Target, a lipocalin-like domain-containing protein from Bacteroidota: MKKALSLLILILTISACTSDKKQNAIEGTWRLISAETTEKDSTFSTFNAKTKMIKIINDSHFAFFNHDLNNGKDSTAAVFFGGGGKYTLKDSMYTENLEYFSNRQWENNKFEFVVKVKNDTLIQKGIEKVEKLGIDRIIVEKYVREK

Starting antibody Fv: VH: QVQLTESGPGLVAPSQSLSITCTVSGFSLANYSIHWVRQPPGKGLEWLVVIKMFNFVFYNSALKSRLSISKDNSKSQVFLKMNSLQTDDTAMYYCAREHKTFYWGQGTTLTVSS VL: DIELTQSPATLSVTPGDSVSLSCRASQSIKSDLHWYQQKSHESPRLLIKYASTLASGIPSRFSGSGSGTDFTLSINSVETEDFGMYFCQQDKSVRTTFGGGTKLEIK

A model of the two together, with the target as the first chain:
Amino acid sequence: MKKALSLLILILTISACTSDKKQNAIEGTWRLISAETTEKDSTFSTFNAKTKMIKIINDSHFAFFNHDLNNGKDSTAAVFFGGGGKYTLKDSMYTENLEYFSNRQWENNKFEFVVKVKNDTLIQKGIEKVEKLGIDRIIVEKYVREK
Amino acid sequence: QVQLTESGPGLVAPSQSLSITCTVSGFSLANYSIHWVRQPPGKGLEWLVVIKMFNFVFYNSALKSRLSISKDNSKSQVFLKMNSLQTDDTAMYYCAREHKTFYWGQGTTLTVSS
Amino acid sequence: DIELTQSPATLSVTPGDSVSLSCRASQSIKSDLHWYQQKSHESPRLLIKYASTLASGIPSRFSGSGSGTDFTLSINSVETEDFGMYFCQQDKSVRTTFGGGTKLEIK
Repeated sequence: MKKALSLLILILTISACTSDKKQNAIEGTWRLISAETTEKDSTFSTFNAKTKMIKIINDSHFAFFNHDLNNGKDSTAAVFFGGGGKYTLKDSMYTENLEYFSNRQWENNKFEFVVKVKNDTLIQKGIEKVEKLGIDRIIVEKYVREK
Repeated sequence: QVQLTESGPGLVAPSQSLSITCTVSGFSLANYSIHWVRQPPGKGLEWLVVIKMFNFVFYNSALKSRLSISKDNSKSQVFLKMNSLQTDDTAMYYCAREHKTFYWGQGTTLTVSS
Repeated sequence: DIELTQSPATLSVTPGDSVSLSCRASQSIKSDLHWYQQKSHESPRLLIKYASTLASGIPSRFSGSGSGTDFTLSINSVETEDFGMYFCQQDKSVRTTFGGGTKLEIK
């Protein structure tokens, strides 16, 4: 009787302690390592090695930050931008709502991307369209997991 | 209202360098591509360069070795430099904002003469 | 780069005539062609966008047609204010280019 009751309590305690927090593969901190843009009939690199961009993805939100690696000292090459918002992920379809952006005219646009994670590499591909700014382009970005 | 205003030295000696500024208002320079286009007297339009968002640049291939472009988003200014000027670089120089089509500045005249 | 060839170089007409100006691209640009008018000492004025769409404020006597490599600007019943230079532009490429122009002048 006492041993069976203790085992039942232990089983219930183990079940409570093992409750799952599902973490999708895209969660983490990511550093941009390549970017391509297709606009009109041209495909070109949009990766700038004089900058560092990171993307942070938790279970509900994304954020990104980009700045030049010269501490803003050259006003003609200085870069800073950042933004974020909520996202959904359904299979490989990543949909982000860009609620926050340093470039305010981009805010509240939704973008759909196909995402894939393999060996600590995140590939993000999709269309960026911001009608009021005349933006209509395909982007392909590759990230590595930041340690 | 959208405005683009070019300013430059007006007259420059051969072999010297050109520096022209496009000052913009009524839009955020960070959101749009800016082009430079020139027009020799009595001749057609020649595209020179575009600077896009995030400072990506495409040059006219025939002029690439003599051109450079930069911008300062905080000052709403785009800067064009051209080296090794010759008399056939005499032209009206325009900047233009691309938003599906071009919105043109008024232009500034450069004369290259000894 | 995509070359644009305009013809004729000069077109002499009497007010009231109807005219057509040609622009030919060295490769297909689909409908990514725009037409401008330029009067002496002025910036170019957009007339037609995307081969056939009339720009805001442009009189309906102007029209554009074509796709691919061959494009036409038509002016029905030329008015005295229409004399000047006409340019085509392609922006199919990020490296935009212009035609050499057609001068429309009074006969």

Binder residues carry the prefix H: (heavy chain) or L: (light chain), and unprefixed residues belong to the target. Numbering is sequential along each chain.

The site combined a charged, polar stretch from Glu39 to Ser42, aromatic surface at Phe44, Phe81 and Trp106, polar groups at Asn103 and Gln105, and a helical segment from Glu131 to Leu133. Nothing was measured in a laboratory: every structure and outcome was a computed prediction.

## Design 1

H:F56R replaced a ring lying against Thr46 and Phe47, and H:E98K reversed a charge paired with Lys40. The predicted verdict was an impaired binder. No reliable pose emerged, though repulsion from Lys40 and lost packing were both plausible causes.

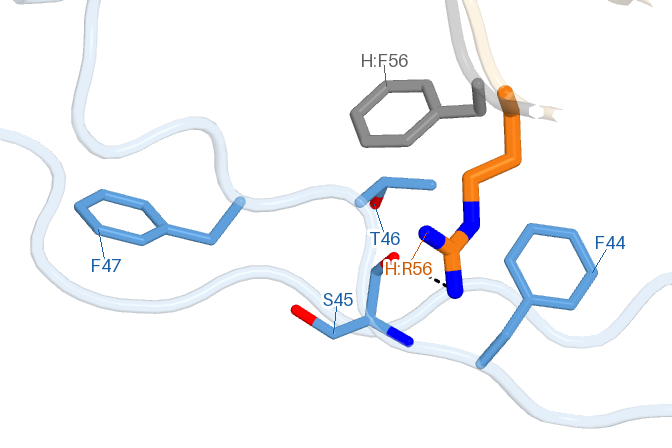
H:F56R near Phe44, Thr46 and Phe47, with the old side chain gray, the new one orange and target residues blue. In every panel, a dashed line is a polar contact in that particular model; the discussion ignores those that don't recur across predictions.

## Design 2

H:F58W enlarged a ring touching Phe44, while H:E98H removed the acid paired with Lys40. On this pairing, predicted binding suffered. The complex was too uncertain to distinguish crowding from a lost salt bridge.

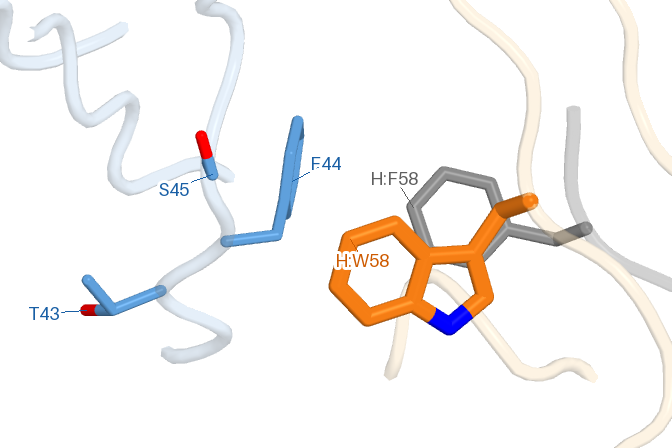
H:F58W beside Thr43, Phe44 and Ser45.

## Design 3

L:S93R changed a serine that grazed Lys40 and Ser42, and L:V94N a valine resting on Ser42 and Phe44. According to the model, the mutations decreased binding. The binder could not be placed confidently, and either arginine's bulk or asparagine's polarity may have interfered.

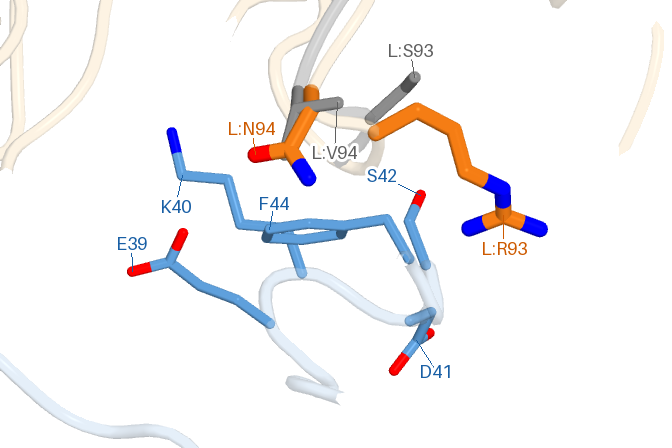
L:S93R and L:V94N beside Glu39 to Ser42 and Phe44.

## Design 4

L:V94A alone trimmed the side chain touching Ser42 and Phe44. With it, the binder was expected to bind less tightly. Its contacts were unresolved, but this isolated change suggested that valine's branched shape supplied useful packing.

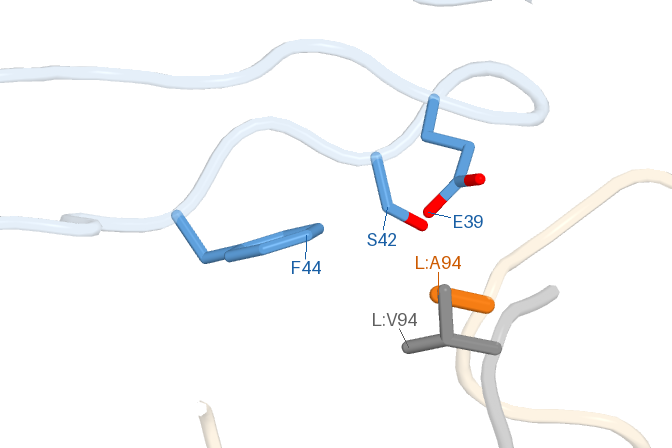
L:V94A near Glu39, Ser42 and Phe44.

## Design 5

H:K52L removed the salt-bridge partner of Glu39. H:H99Q replaced a histidine that leaned on Leu133 and hydrogen-bonded to its backbone. The computed verdict was a severely impaired binder. There was no dependable pose, and leaving Glu39 unpaired was only one possible explanation.

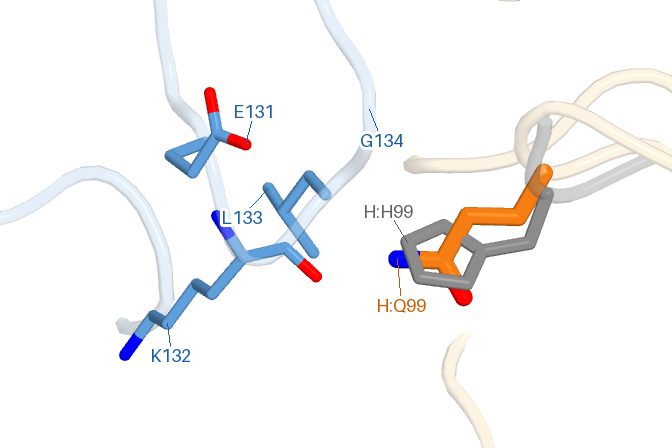
H:H99Q, laid onto the earlier design's pose, beside Glu131 to Gly134.

## Design 6

L:D91I replaced an acid in marginal contact with Lys40, and L:V94P the valine against Ser42 and Phe44. Here, modelled binding suffered. The geometry remained uncertain; proline may have distorted the loop, or the acid may have been missed.

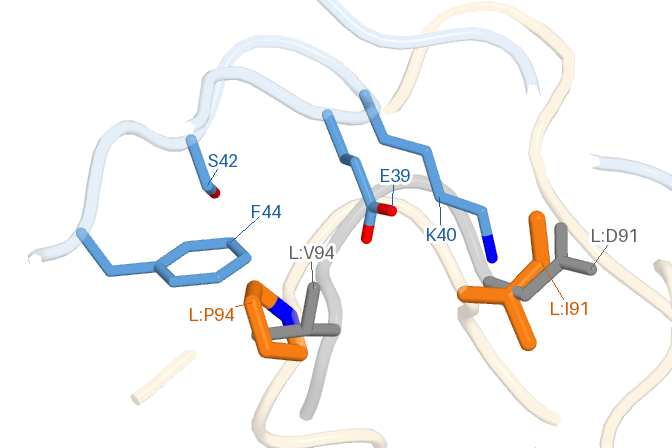
L:D91I and L:V94P near Glu39, Lys40, Ser42 and Phe44.

## Design 7

H:Y32F and H:H99F changed residues packed against Leu133, the histidine also hydrogen-bonding to its backbone. According to the structural model, binding increased, and this design became the parent sequence. H:Phe32 stayed on Leu133, while H:Phe99 gave up the hydrogen bond and spread across Lys132, Leu133 and Gly134. Nonpolar rings apparently suited this patch, although neither mutation was tested alone.

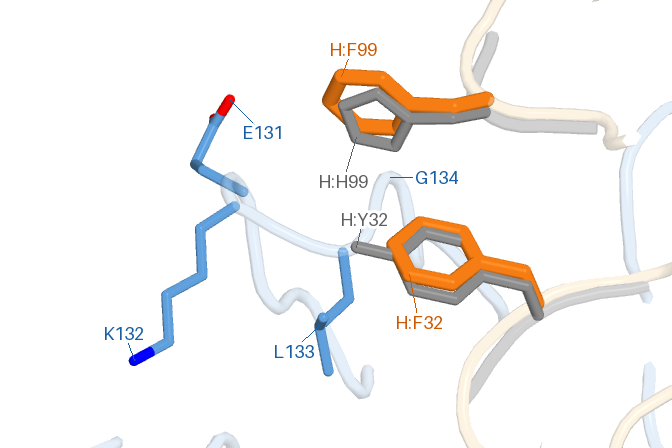
H:Y32F and H:H99F beside Glu131 to Gly134.

## Design 8

H:F58K replaced the ring on Phe44, and L:D91E lengthened a residue making a backbone hydrogen bond with Lys40. The binder was expected to bind about as tightly, so neither was kept. H:Lys58 found no stable partner, but H:Phe56 picked up Phe44, and L:Glu91 added a salt bridge to its Lys40 hydrogen bond. Gains and losses may have cancelled.

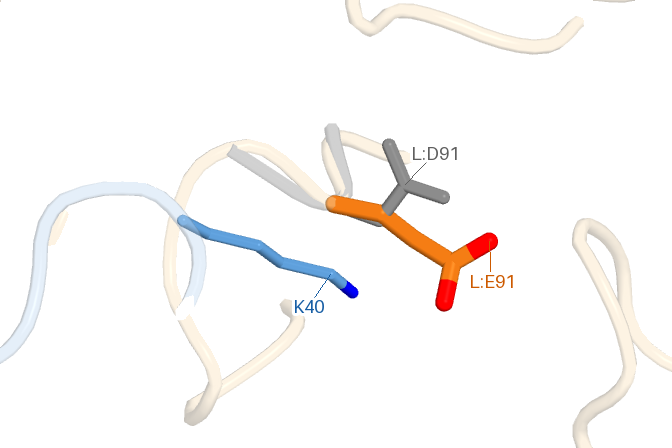
L:D91E beside Lys40.

## Design 9

H:F32M changed a ring on Leu133. L:V94S replaced a valine that now met Ser42 through packing and a backbone hydrogen bond. The prediction was a much poorer binder. No trustworthy pose resulted. Losing valine's packing fitted design 4, but the flexible methionine could also have contributed.

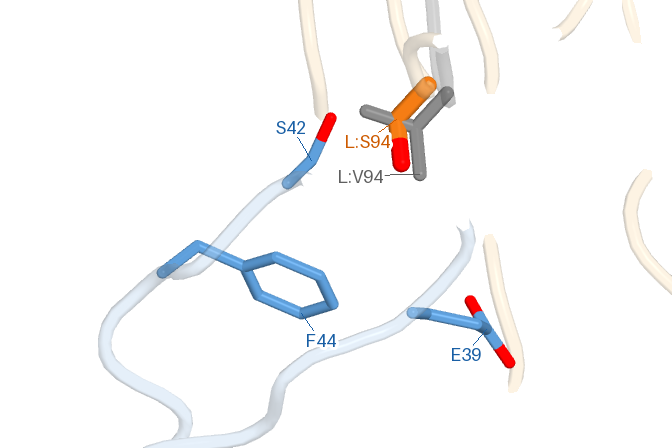
L:V94S near Glu39, Ser42 and Phe44.

## Design 10

H:N31D put a charge where asparagine touched Leu133 and hydrogen-bonded to Asn103, Gln105 and Trp106. On this mutation, predicted binding was essentially unaffected, and the parent sequence stood. The similarly shaped aspartate retained all but the Trp106 bond, which therefore seemed dispensable.

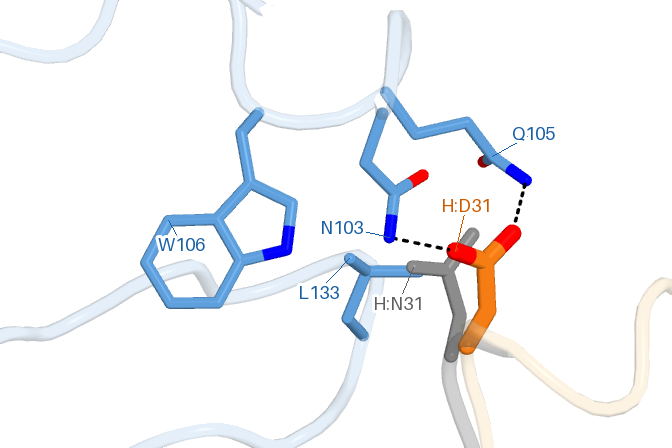
H:N31D among Asn103, Gln105, Trp106 and Leu133.

## Design 11

H:F58L exchanged the ring against Phe44 for a smaller hydrophobic side chain. The model indicated increased binding, and the mutation joined the parent sequence. Leucine kept the Phe44 contact, H:Phe54 reached Phe101, and L:Ser93 hydrogen-bonded to Ser42, although H:Glu98 came near the like charge of Glu39. Less bulk may have let the surrounding interface settle.

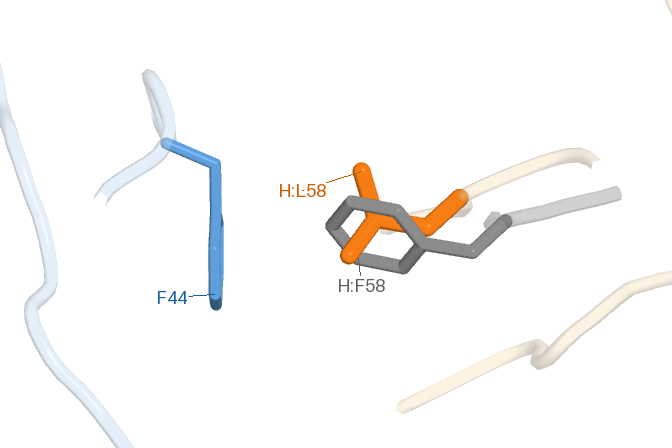
H:F58L beside Phe44.

## Design 12

H:N31D returned, replacing an asparagine that touched Leu133 and hydrogen-bonded to Asn103 and Gln105. With it came L:S93T, at the serine bonded to Ser42. The binder was expected to bind more tightly, and both were carried forward. H:Asp31 kept Asn103 and Leu133, L:Thr93 only brushed Lys40 to Ser42, and H:Phe99 regained packing against Lys132. With hydrogen bonds lost at both positions, the contacts did not readily explain the gain.

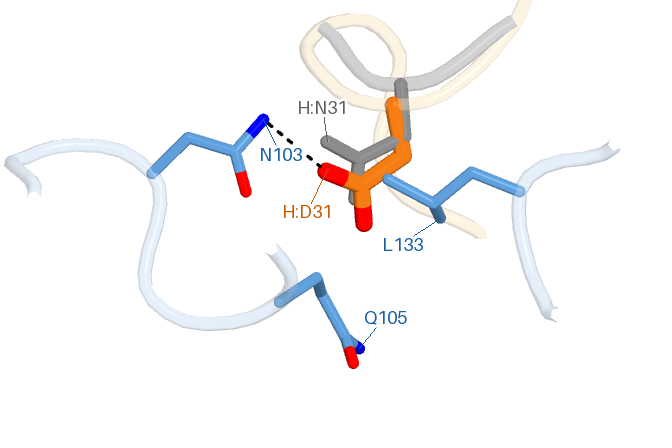
H:N31D near Asn103, Gln105 and Leu133.

## Design 13

H:I34V shortened a residue with no consistent target contact. The computed verdict was an equivalent binder, and the parent sequence stayed. Valine also remained off the interface, probably explaining the indifference.

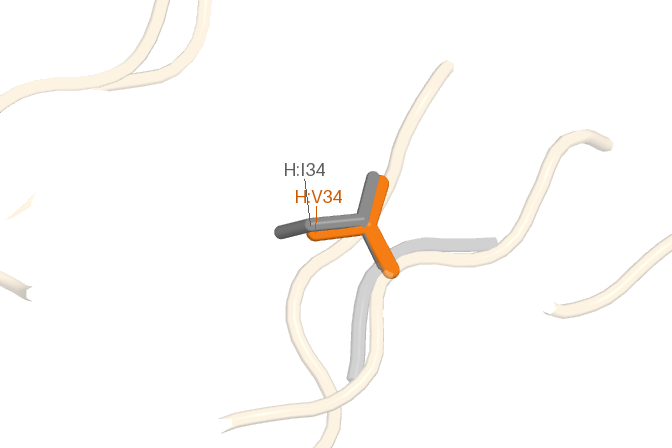
H:I34V, with no target residue close enough to draw.

## Design 14

H:F56V replaced a ring spanning Phe44, Ser45 and Thr46, while L:T93S reverted the threonine skimming Lys40 to Ser42. For this pair, predicted binding was about unchanged, and neither was adopted. Valine held Phe44 and Thr46, and serine recovered its Ser42 hydrogen bond. The ring seemed unnecessary, though the mutations could have offset each other.

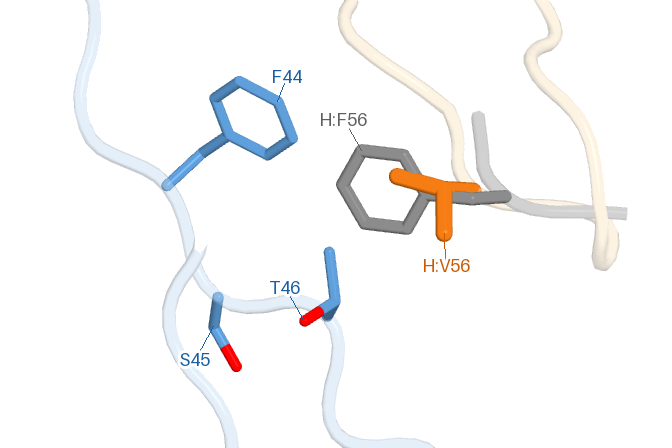
H:F56V beside Phe44, Ser45 and Thr46.

## Design 15

H:F54T removed a ring set against Phe81 and Phe101. L:D91Y replaced an acid holding Lys40 by a salt bridge and a backbone hydrogen bond. According to the model, binding decreased sharply. H:Thr54 had no lasting contact, and L:Tyr91 kept the backbone bond but traded charge pairing for packing.

Elsewhere, H:Glu98 lost Lys40, H:Leu58 lost Phe44 and H:Phe79 lost Thr76, while salt bridges formed from H:Lys100 to Glu131 and L:Asp32 to Lys40. The interface had apparently shifted, and either mutation could have been responsible.

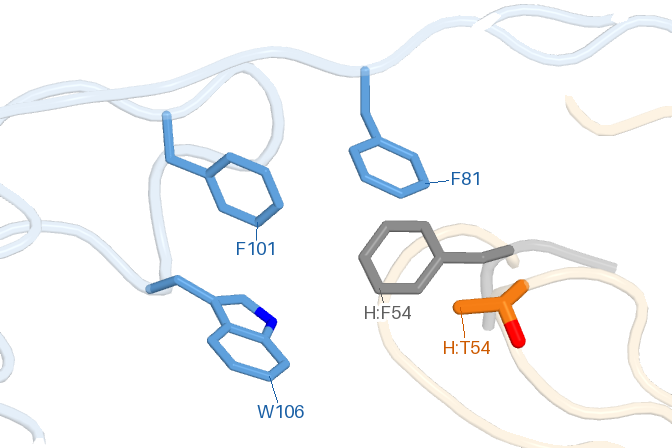
H:F54T near Phe81, Phe101 and Trp106.

## Design 16

L:K92R changed a lysine engaging Asp41 through packing, a salt bridge and a backbone hydrogen bond. L:V94E replaced the valine contacting Glu39, Ser42 and Phe44. The binder was expected to bind far less tightly. No pose was credible, but an acid beside Glu39 was a likely liability, and arginine's share was unknown.

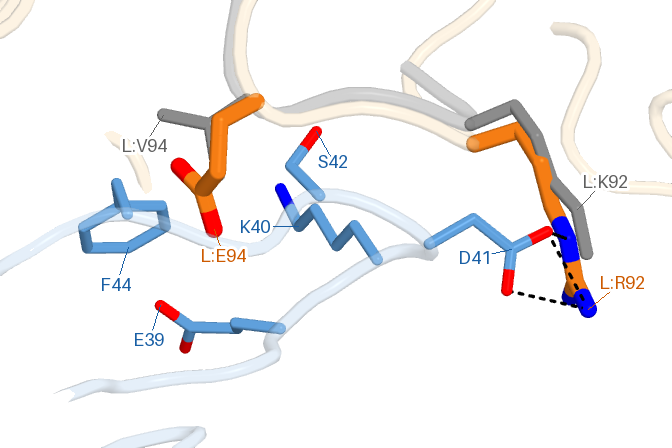
L:K92R and L:V94E beside Glu39 to Ser42 and Phe44.

## Design 17

H:M53V shortened a methionine lying on Trp106 and Ile135, and H:F56V again replaced the ring across Phe44 to Thr46. The predicted verdict was an improved binder, and both were kept. H:Val53 merely grazed Arg137, H:Val56 held Phe44 and Thr46, and H:Phe54 gained Trp106. Removing methionine may have made room for that ring, but neither mutation was isolated.

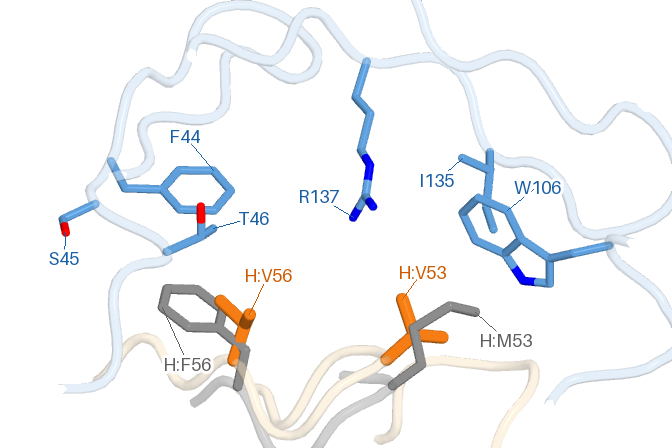
H:M53V and H:F56V with Phe44 to Thr46, Trp106, Ile135 and Arg137.

## What the predictions favored

Design 17 was the best overall, with far better predicted binding than the start: VH: QVQLTESGPGLVAPSQSLSITCTVSGFSLADFSIHWVRQPPGKGLEWLVVIKVFNVVLYNSALKSRLSISKDNSKSQVFLKMNSLQTDDTAMYYCAREFKTFYWGQGTTLTVSS VL: DIELTQSPATLSVTPGDSVSLSCRASQSIKSDLHWYQQKSHESPRLLIKYASTLASGIPSRFSGSGSGTDFTLSINSVETEDFGMYFCQQDKTVRTTFGGGTKLEIK

It carried H:N31D, H:Y32F, H:M53V, H:F56V, H:F58L, H:H99F and L:S93T, and its interface was modelled confidently.

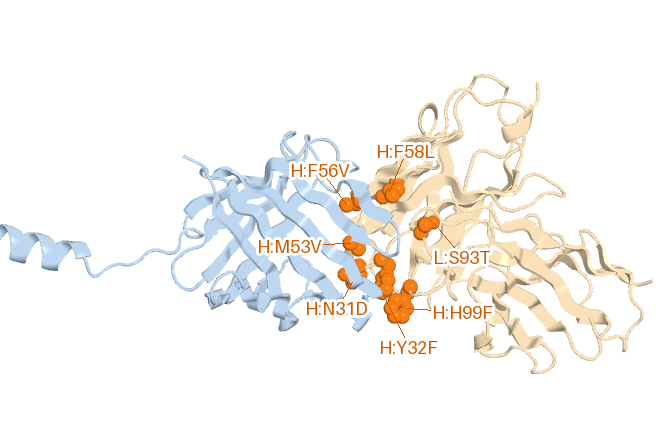
The final complex, with the target pale blue, the binder pale orange and the changed side chains as orange spheres.

The predictions favored nonpolar rings on two patches: H:Phe32 and H:Phe99 around Leu133, and H:Phe54 against Phe81, Phe101 and Trp106, with the small H:Val53 alongside. Near Phe44, the smaller hydrophobic H:Leu58 was preferred and H:Val56 sufficed. Either asparagine or aspartate served at H:31.

Along the charged stretch, the best model retained complementary pairs: H:Lys52 with Glu39, H:Glu98 and L:Asp91 with Lys40, and L:Lys92 with Asp41. Predicted binding fell in every design that removed the charge at H:52, H:98 or L:91, or the ring at H:32 or H:54, though each of those designs had a second mutation. The clearest thing to avoid was replacing the compact, branched, nonpolar L:Val94. Every design that did so was predicted to bind worse, including the one with alanine as its only change.